Scientist: Which surface does this nanobody cover on its target, an ArsR family transcriptional regulator from the PVC group?

Target: MLKYDRNCCKREAEVFKALGHPTRLWIVQQLADGEHCVCEFVEAVGADFSTISKHLSVLKQAGVIEDDKRGKSVYYRLACPCVLAMLDCVSKR

Starting binder: QVQLVESGGGLVQAGGSLRLSCAASGFTFPVVEVWWYRQAPGKEREWVAAIAMRGGTTWYADSVKGRFTISRDNAKNTVYLQMNSLKPEDTAVYYCNVFERLPSGRLTSYWGQGTQVTVSA

This is the structural model for those sequences.
Amino acid sequence: MLKYDRNCCKREAEVFKALGHPTRLWIVQQLADGEHCVCEFVEAVGADFSTISKHLSVLKQAGVIEDDKRGKSVYYRLACPCVLAMLDCVSKR
Amino acid sequence: QVQLVESGGGLVQAGGSLRLSCAASGFTFPVVEVWWYRQAPGKEREWVAAIAMRGGTTWYADSVKGRFTISRDNAKNTVYLQMNSLKPEDTAVYYCNVFERLPSGRLTSYWGQGTQVTVSA
């Protein structure tokens, strides 16, 4: 008999929801080589600063990425590389 | 043709040290991140450490923090795992998993063959 726990998987669901956007998936993959600032994502994507900052905020609030303020610049990095393993698996099917 | 070669494994007494190497060759596009995993007999493969090849950000499993250090030499396309204060529970085959970034921005990964580490009491 299956047992249901209403509280199961809430944290994981928040992570998957944060990853559920093509731009955010791309951002996460660019962070695999190291940290990047907001300006690098704005330039590469060609979207306005507020749009990119919102994507980064969604990822940060879900715990996928972390910021690191250095002087007047904010850099982002992966909080855990584990999301890359999942993306790799899905990409290879 | 992509090749990953782990080396540096061996037999060592508890408290000892070993340095593992993961040498990557044959990649068309940049190697961006490298992970170390290990697998002991009868157990599931366990993630150990990771390094981002630009800037050198590192991550470690709690079981190895303070004892293991991951590092890279981009000129040689090689990643190292320095293992200090080794314990019998560190006995395992150690594998590297290397991520290549394609022109689209998408990642793909490759596994090495593994190198045996045995830590005697």

Colleague: It covers two helical stretches and their neighbouring loops and strand. The target's Pro81 and Leu84 form a hydrophobic patch, flanked by polar Gln29, Gln30, Asp33, Asp88 and Lys92. Numbering is sequential along each chain, with no antibody scheme. However plausible, these structures and binding effects are predictions, not measurements.

Scientist: Call the best design so far the template. Should the binder mutant R101Y with S109G bind worse than it?

Colleague: Yes, far worse, by prediction. The binder's Arg101 forms a salt bridge with target Asp33, and its Ser109 hydrogen-bonds to target Asp88 and Lys92. Both side chains are replaced, and the mutant has no reliable pose to show which matters more.

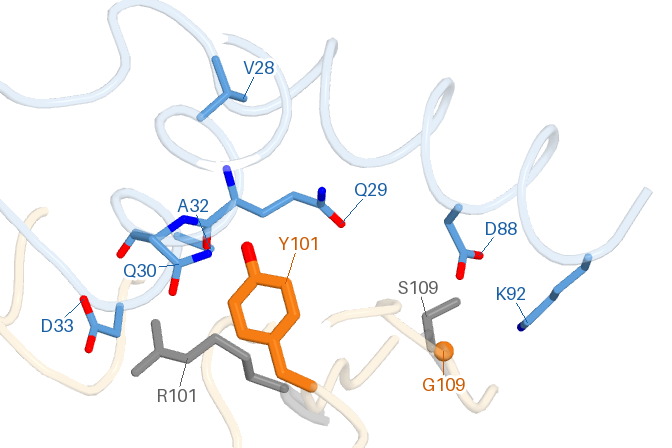
R101Y and S109G overlaid on the template's pose near target Asp33, Asp88 and Lys92, with old side chains gray, new ones orange and target residues blue. In every panel, a dashed line is a polar contact in that particular model; some don't hold up in repeat predictions, and the text doesn't count them.

Scientist: True or false: V32K with G105N boosts affinity.

Colleague: False; predicted affinity falls sharply. In the template, Val32 rests against target Asp33, and the Gly105 backbone bonds to target Gln30. The mutant cannot be placed confidently, so the cause is unclear.

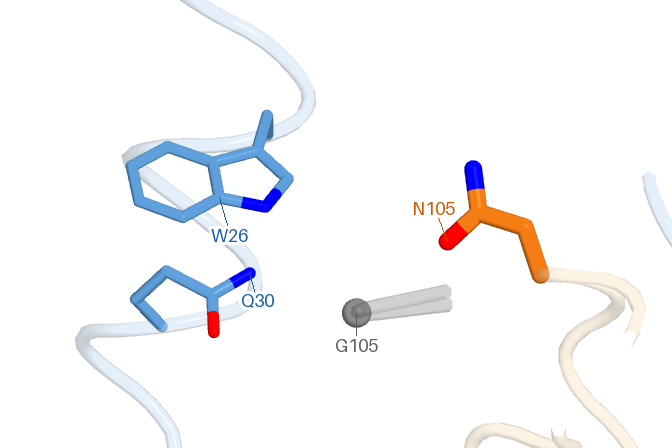
G105N overlaid on the template's pose near target Trp26 and Gln30.

Scientist: Is A50F with R106I tolerated without loss of affinity?

Colleague: No, much of the predicted affinity is lost. Binder Ala50 sits against target Pro81, where a phenyl ring may not fit, and isoleucine cannot replace Arg106's hydrogen bond to target Ser91. Without a dependable pose, either explanation is inference.

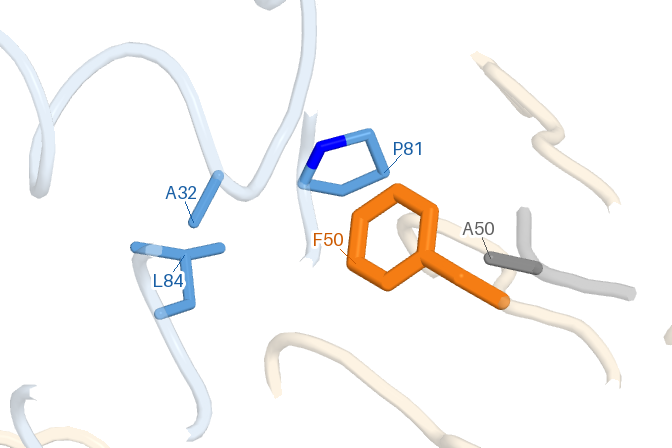
A50F beside target Ala32, Pro81 and Leu84.

Scientist: Should I worry that S104R with S109D might wreck binding?

Colleague: Yes, binding is predicted to worsen greatly. Binder Ser104 only grazes target Trp26, whereas Ser109 bonds to target Asp88, which another aspartate might repel. No clear pose emerges to check that.

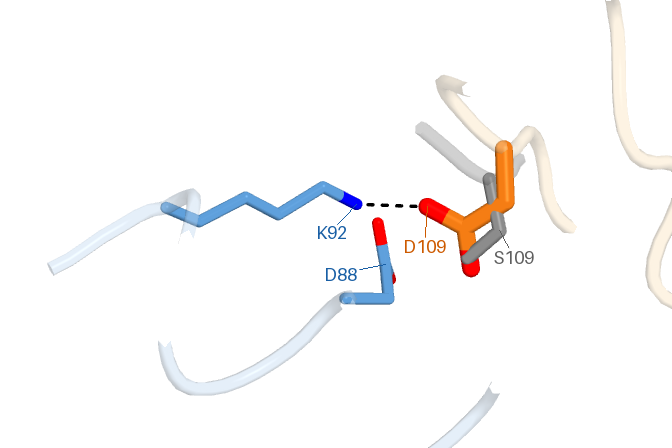
S109D beside target Asp88 and Lys92.

Scientist: Should F99Y with R101H bind worse than the template?

Colleague: Yes, it is expected to. Binder Phe99 lies against target Leu84 and Asp88, where an added hydroxyl may be awkward, and histidine probably cannot reproduce Arg101's salt bridge. The new contacts are uncertain.

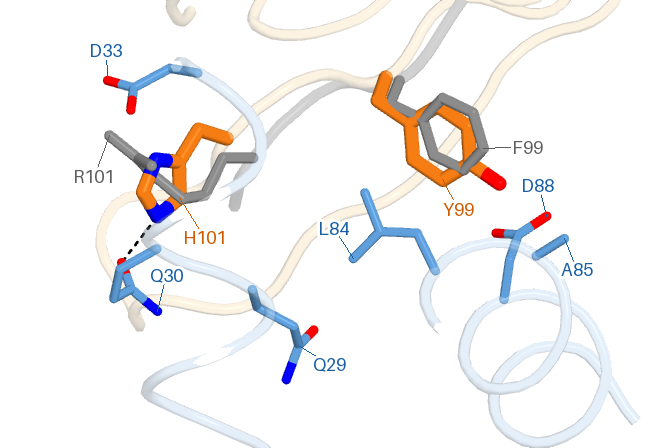
F99Y and R101H near target Gln30, Asp33, Leu84 and Asp88.

Scientist: True or false: E33I with G55K raises affinity.

Colleague: True, predicted affinity rises, and this becomes the template. Binder Glu33 touched target Ala32; Ile33 instead meets target Leu84, plausibly suiting that hydrophobic patch better than a charge does. Where Gly55 had no steady contact, Lys55 lies along target Gly34 and Glu35, bonding to the latter's backbone. Either mutation could be responsible.

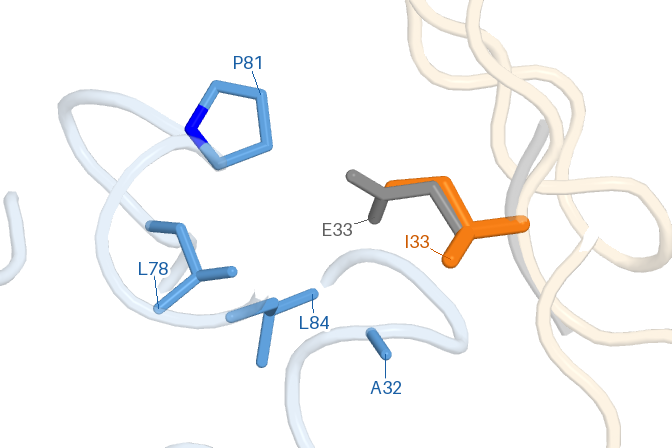
E33I among target Ala32, Leu78, Pro81 and Leu84.

Scientist: Is W35M with G105D tolerated?

Colleague: Yes, and computed affinity even improves greatly, so both carry forward. Binder Trp35 touched target Pro81 and Cys82; flexible Met35 contacts Pro81 and Leu84, perhaps fitting more closely. Binder Asp105 hydrogen-bonds to target Trp26 and Gln30, where glycine made little contact in the template. Their contributions cannot be separated.

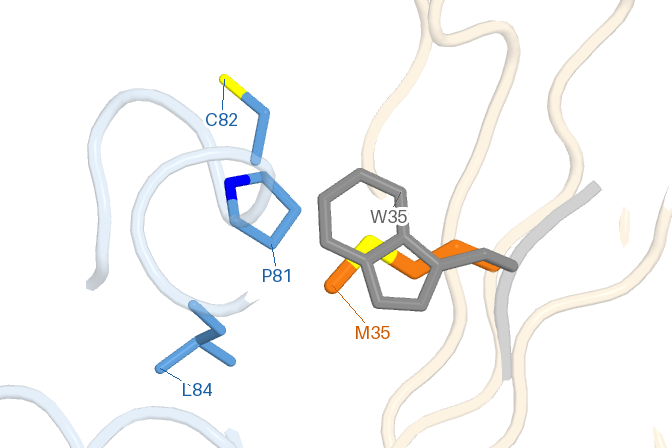
W35M beside target Pro81, Cys82 and Leu84.

Scientist: Should I be concerned about F99W with L107R?

Colleague: Yes, binding is predicted to weaken. Binder Trp99 extends from target Leu84 to Ala85 and Asp88, and Arg107 gains a salt bridge with target Asp33. But binder positions 33, 35 and 107 all lose contact with Leu84, which may outweigh those gains.

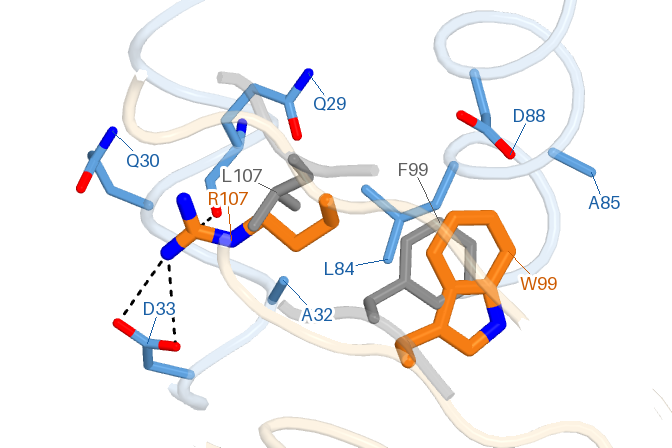
F99W and L107R near target Gln29, Asp33, Leu84 and Asp88.

Scientist: Would V32K with W59L bind worse than the template?

Colleague: Yes, far worse in the prediction. Binder Val32 hardly reaches the target here, but Trp59 lies against target Arg77 and Pro81 and bonds to the Leu78 backbone, which leucine's side chain cannot do. The pose is unresolved, and V32K, now in two poor mutants, may contribute.

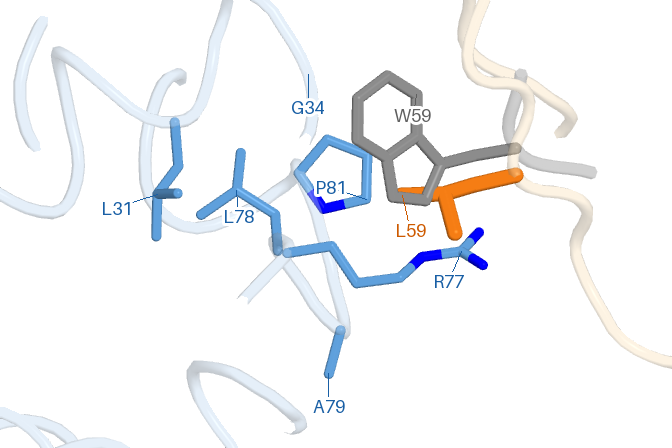
W59L beside target Arg77, Leu78 and Pro81.

Scientist: True or false: R106M with L107Q strengthens binding.

Colleague: False; modelled affinity drops steeply. Binder Met106 touches target Gln29 but loses arginine's bond to target Ser91. Binder Gln107 bonds to Gln29 but gives up leucine's packing against it and target Leu84, suggesting that polar contacts compensate poorly here.

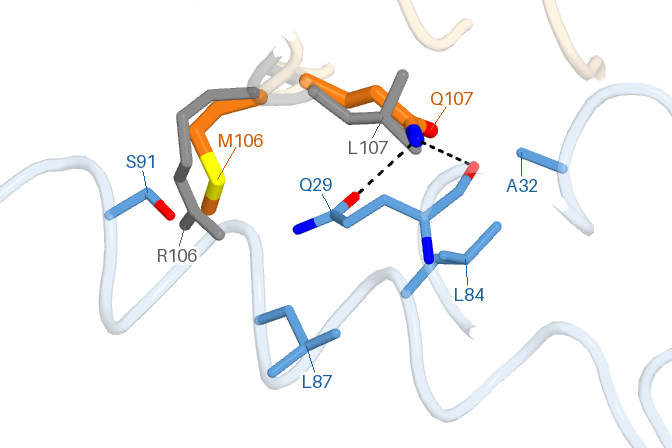
R106M and L107Q near target Gln29, Leu84 and Ser91.

Scientist: Is A52S with T57S tolerated without loss?

Colleague: Yes, with predicted affinity about unchanged, so the template stays. Binder Ser52 keeps alanine's contact with target Asp33 and adds a bond to its backbone. Ser57, lacking threonine's methyl, loosens against target Gly34. These small effects may cancel.

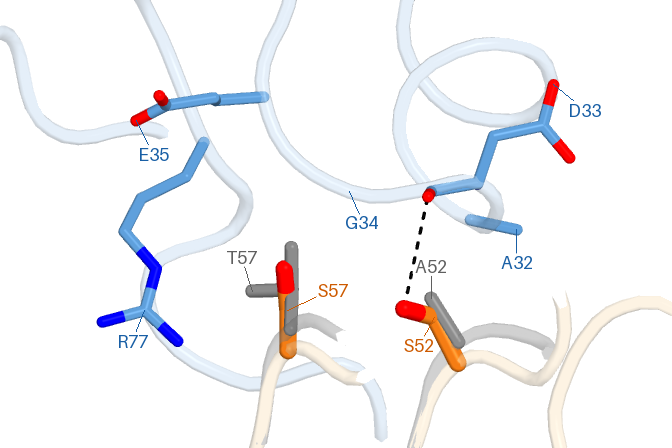
A52S and T57S near target Asp33, Gly34 and Glu35.

Scientist: Need I worry about T57I with S109G?

Colleague: No, the pair should enhance binding, by prediction, and it joins the template. Binder Ile57 covers target Glu35 as well as Gly34. Gly109 loses serine's hydroxyl but keeps the backbone bonds to target Asp88 and Lys92, while binder Thr108 gains a bond to Lys92. That points to R101Y as the likelier problem in the first mutant.

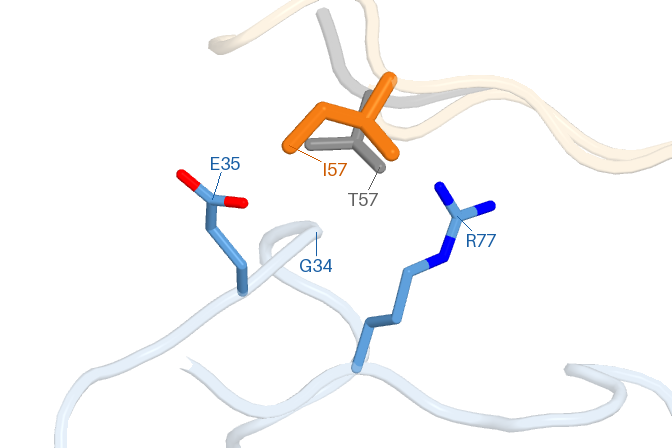
T57I beside target Gly34, Glu35 and Arg77.

Scientist: Should R101S with T108K bind worse than this template?

Colleague: Yes, weaker binding is expected. Serine seems too short to replace binder Arg101, losing its bond to the target's Gln29 backbone and its salt bridge with Asp33. Binder Lys108 loses threonine's bond to target Lys92 and may repel that like charge.

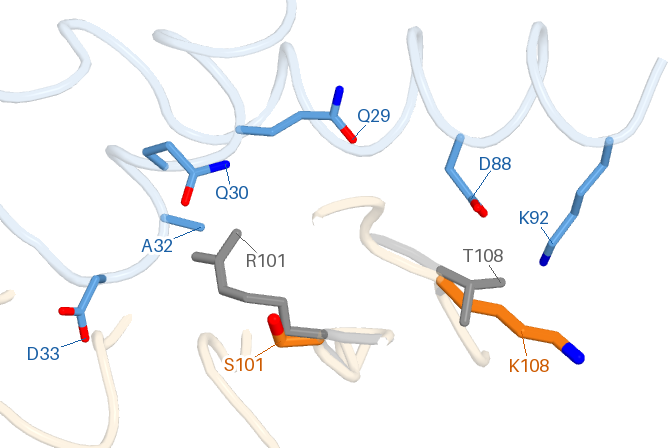
R101S and T108K near target Gln29, Asp33 and Lys92.

Scientist: True or false: N97D with F99I improves affinity.

Colleague: False; computed affinity goes down. Binder Phe99 spans target Leu84, Ala85 and Asp88, while Ile99 merely brushes Leu84, probably leaving a gap. Binder position 97 stays marginal to Ala85, so the contacts say little about its new charge.

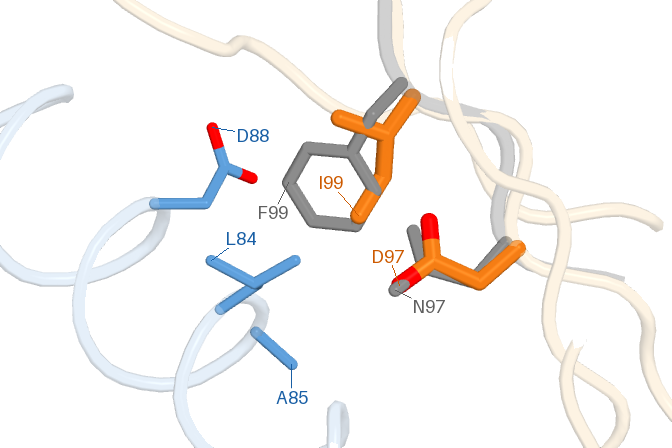
N97D and F99I near target Leu84, Ala85 and Asp88.

Scientist: Can the binder tolerate I33Y with T108Y?

Colleague: No, predicted affinity is lost. Binder Tyr33 trades isoleucine's packing against target Pro81 for a bond to its backbone, and binder Met35 loses that proline too. Tyr108 leans on target Lys92 without threonine's hydrogen bond. The larger rings may disturb the fit.

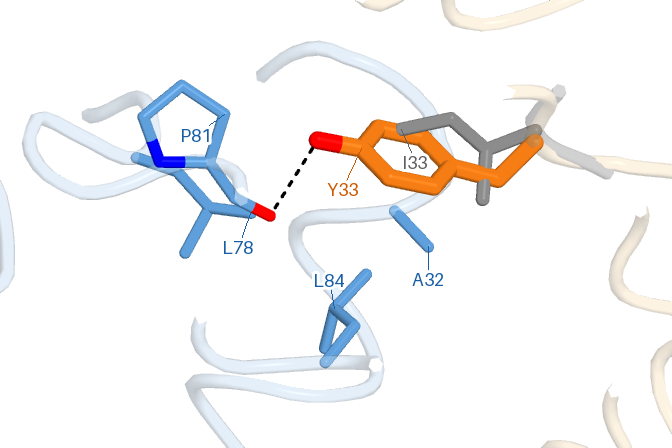
I33Y among target Ala32, Leu78, Pro81 and Leu84.

Scientist: Should I worry about W59V with R101H?

Colleague: Yes, binding is predicted to worsen severely. Binder Val59 retains only target Pro81, losing tryptophan's contacts with Gly34, Arg77 and the Leu78 backbone. Binder His101 makes no lasting contact, so two apparent anchors go together.

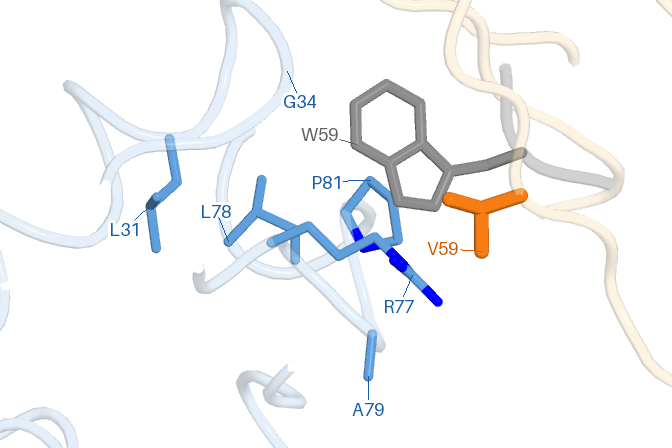
W59V near target Gly34, Arg77, Leu78 and Pro81.

Scientist: Which design is best overall?

Colleague: The one carrying E33I, W35M, G55K, T57I, G105D and S109G. It is predicted to bind far better than the start, with a confidently modelled interface.

Final binder: QVQLVESGGGLVQAGGSLRLSCAASGFTFPVVIVMWYRQAPGKEREWVAAIAMRKGITWYADSVKGRFTISRDNAKNTVYLQMNSLKPEDTAVYYCNVFERLPSDRLTGYWGQGTQVTVSA

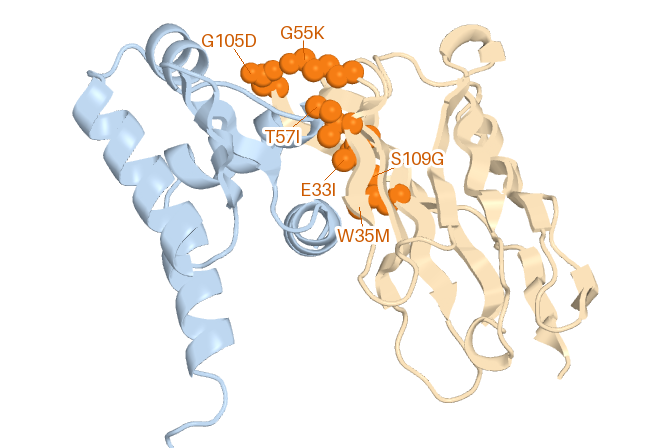
The final complex, with the target pale blue, the binder pale orange and side chains that differ from the start as orange spheres.

Scientist: So what does this target want from a binder?

Colleague: The predictions favor hydrophobic cover over target Pro81 and Leu84, supplied by the binder's Ile33, Met35, Trp47, small Ala50, Phe99 and Leu107. Beside them, binder Trp59 combines packing with a bond to the target backbone, while Ile57 and Lys55 engage the target's Gly34–Glu35 loop. At the polar rim, they favor Arg101 for target Asp33, Asp105 for target Trp26 and Gln30, and Thr108 with the Gly109 backbone for the helix bearing target Asp88 and Lys92.

They disfavor shrinking binder Trp59, replacing Arg101 or Phe99, making position 107 polar, and possibly adding lysine at 32 or a ring at 33 or 50. Because the mutations come in pairs, each single-position preference remains an inference.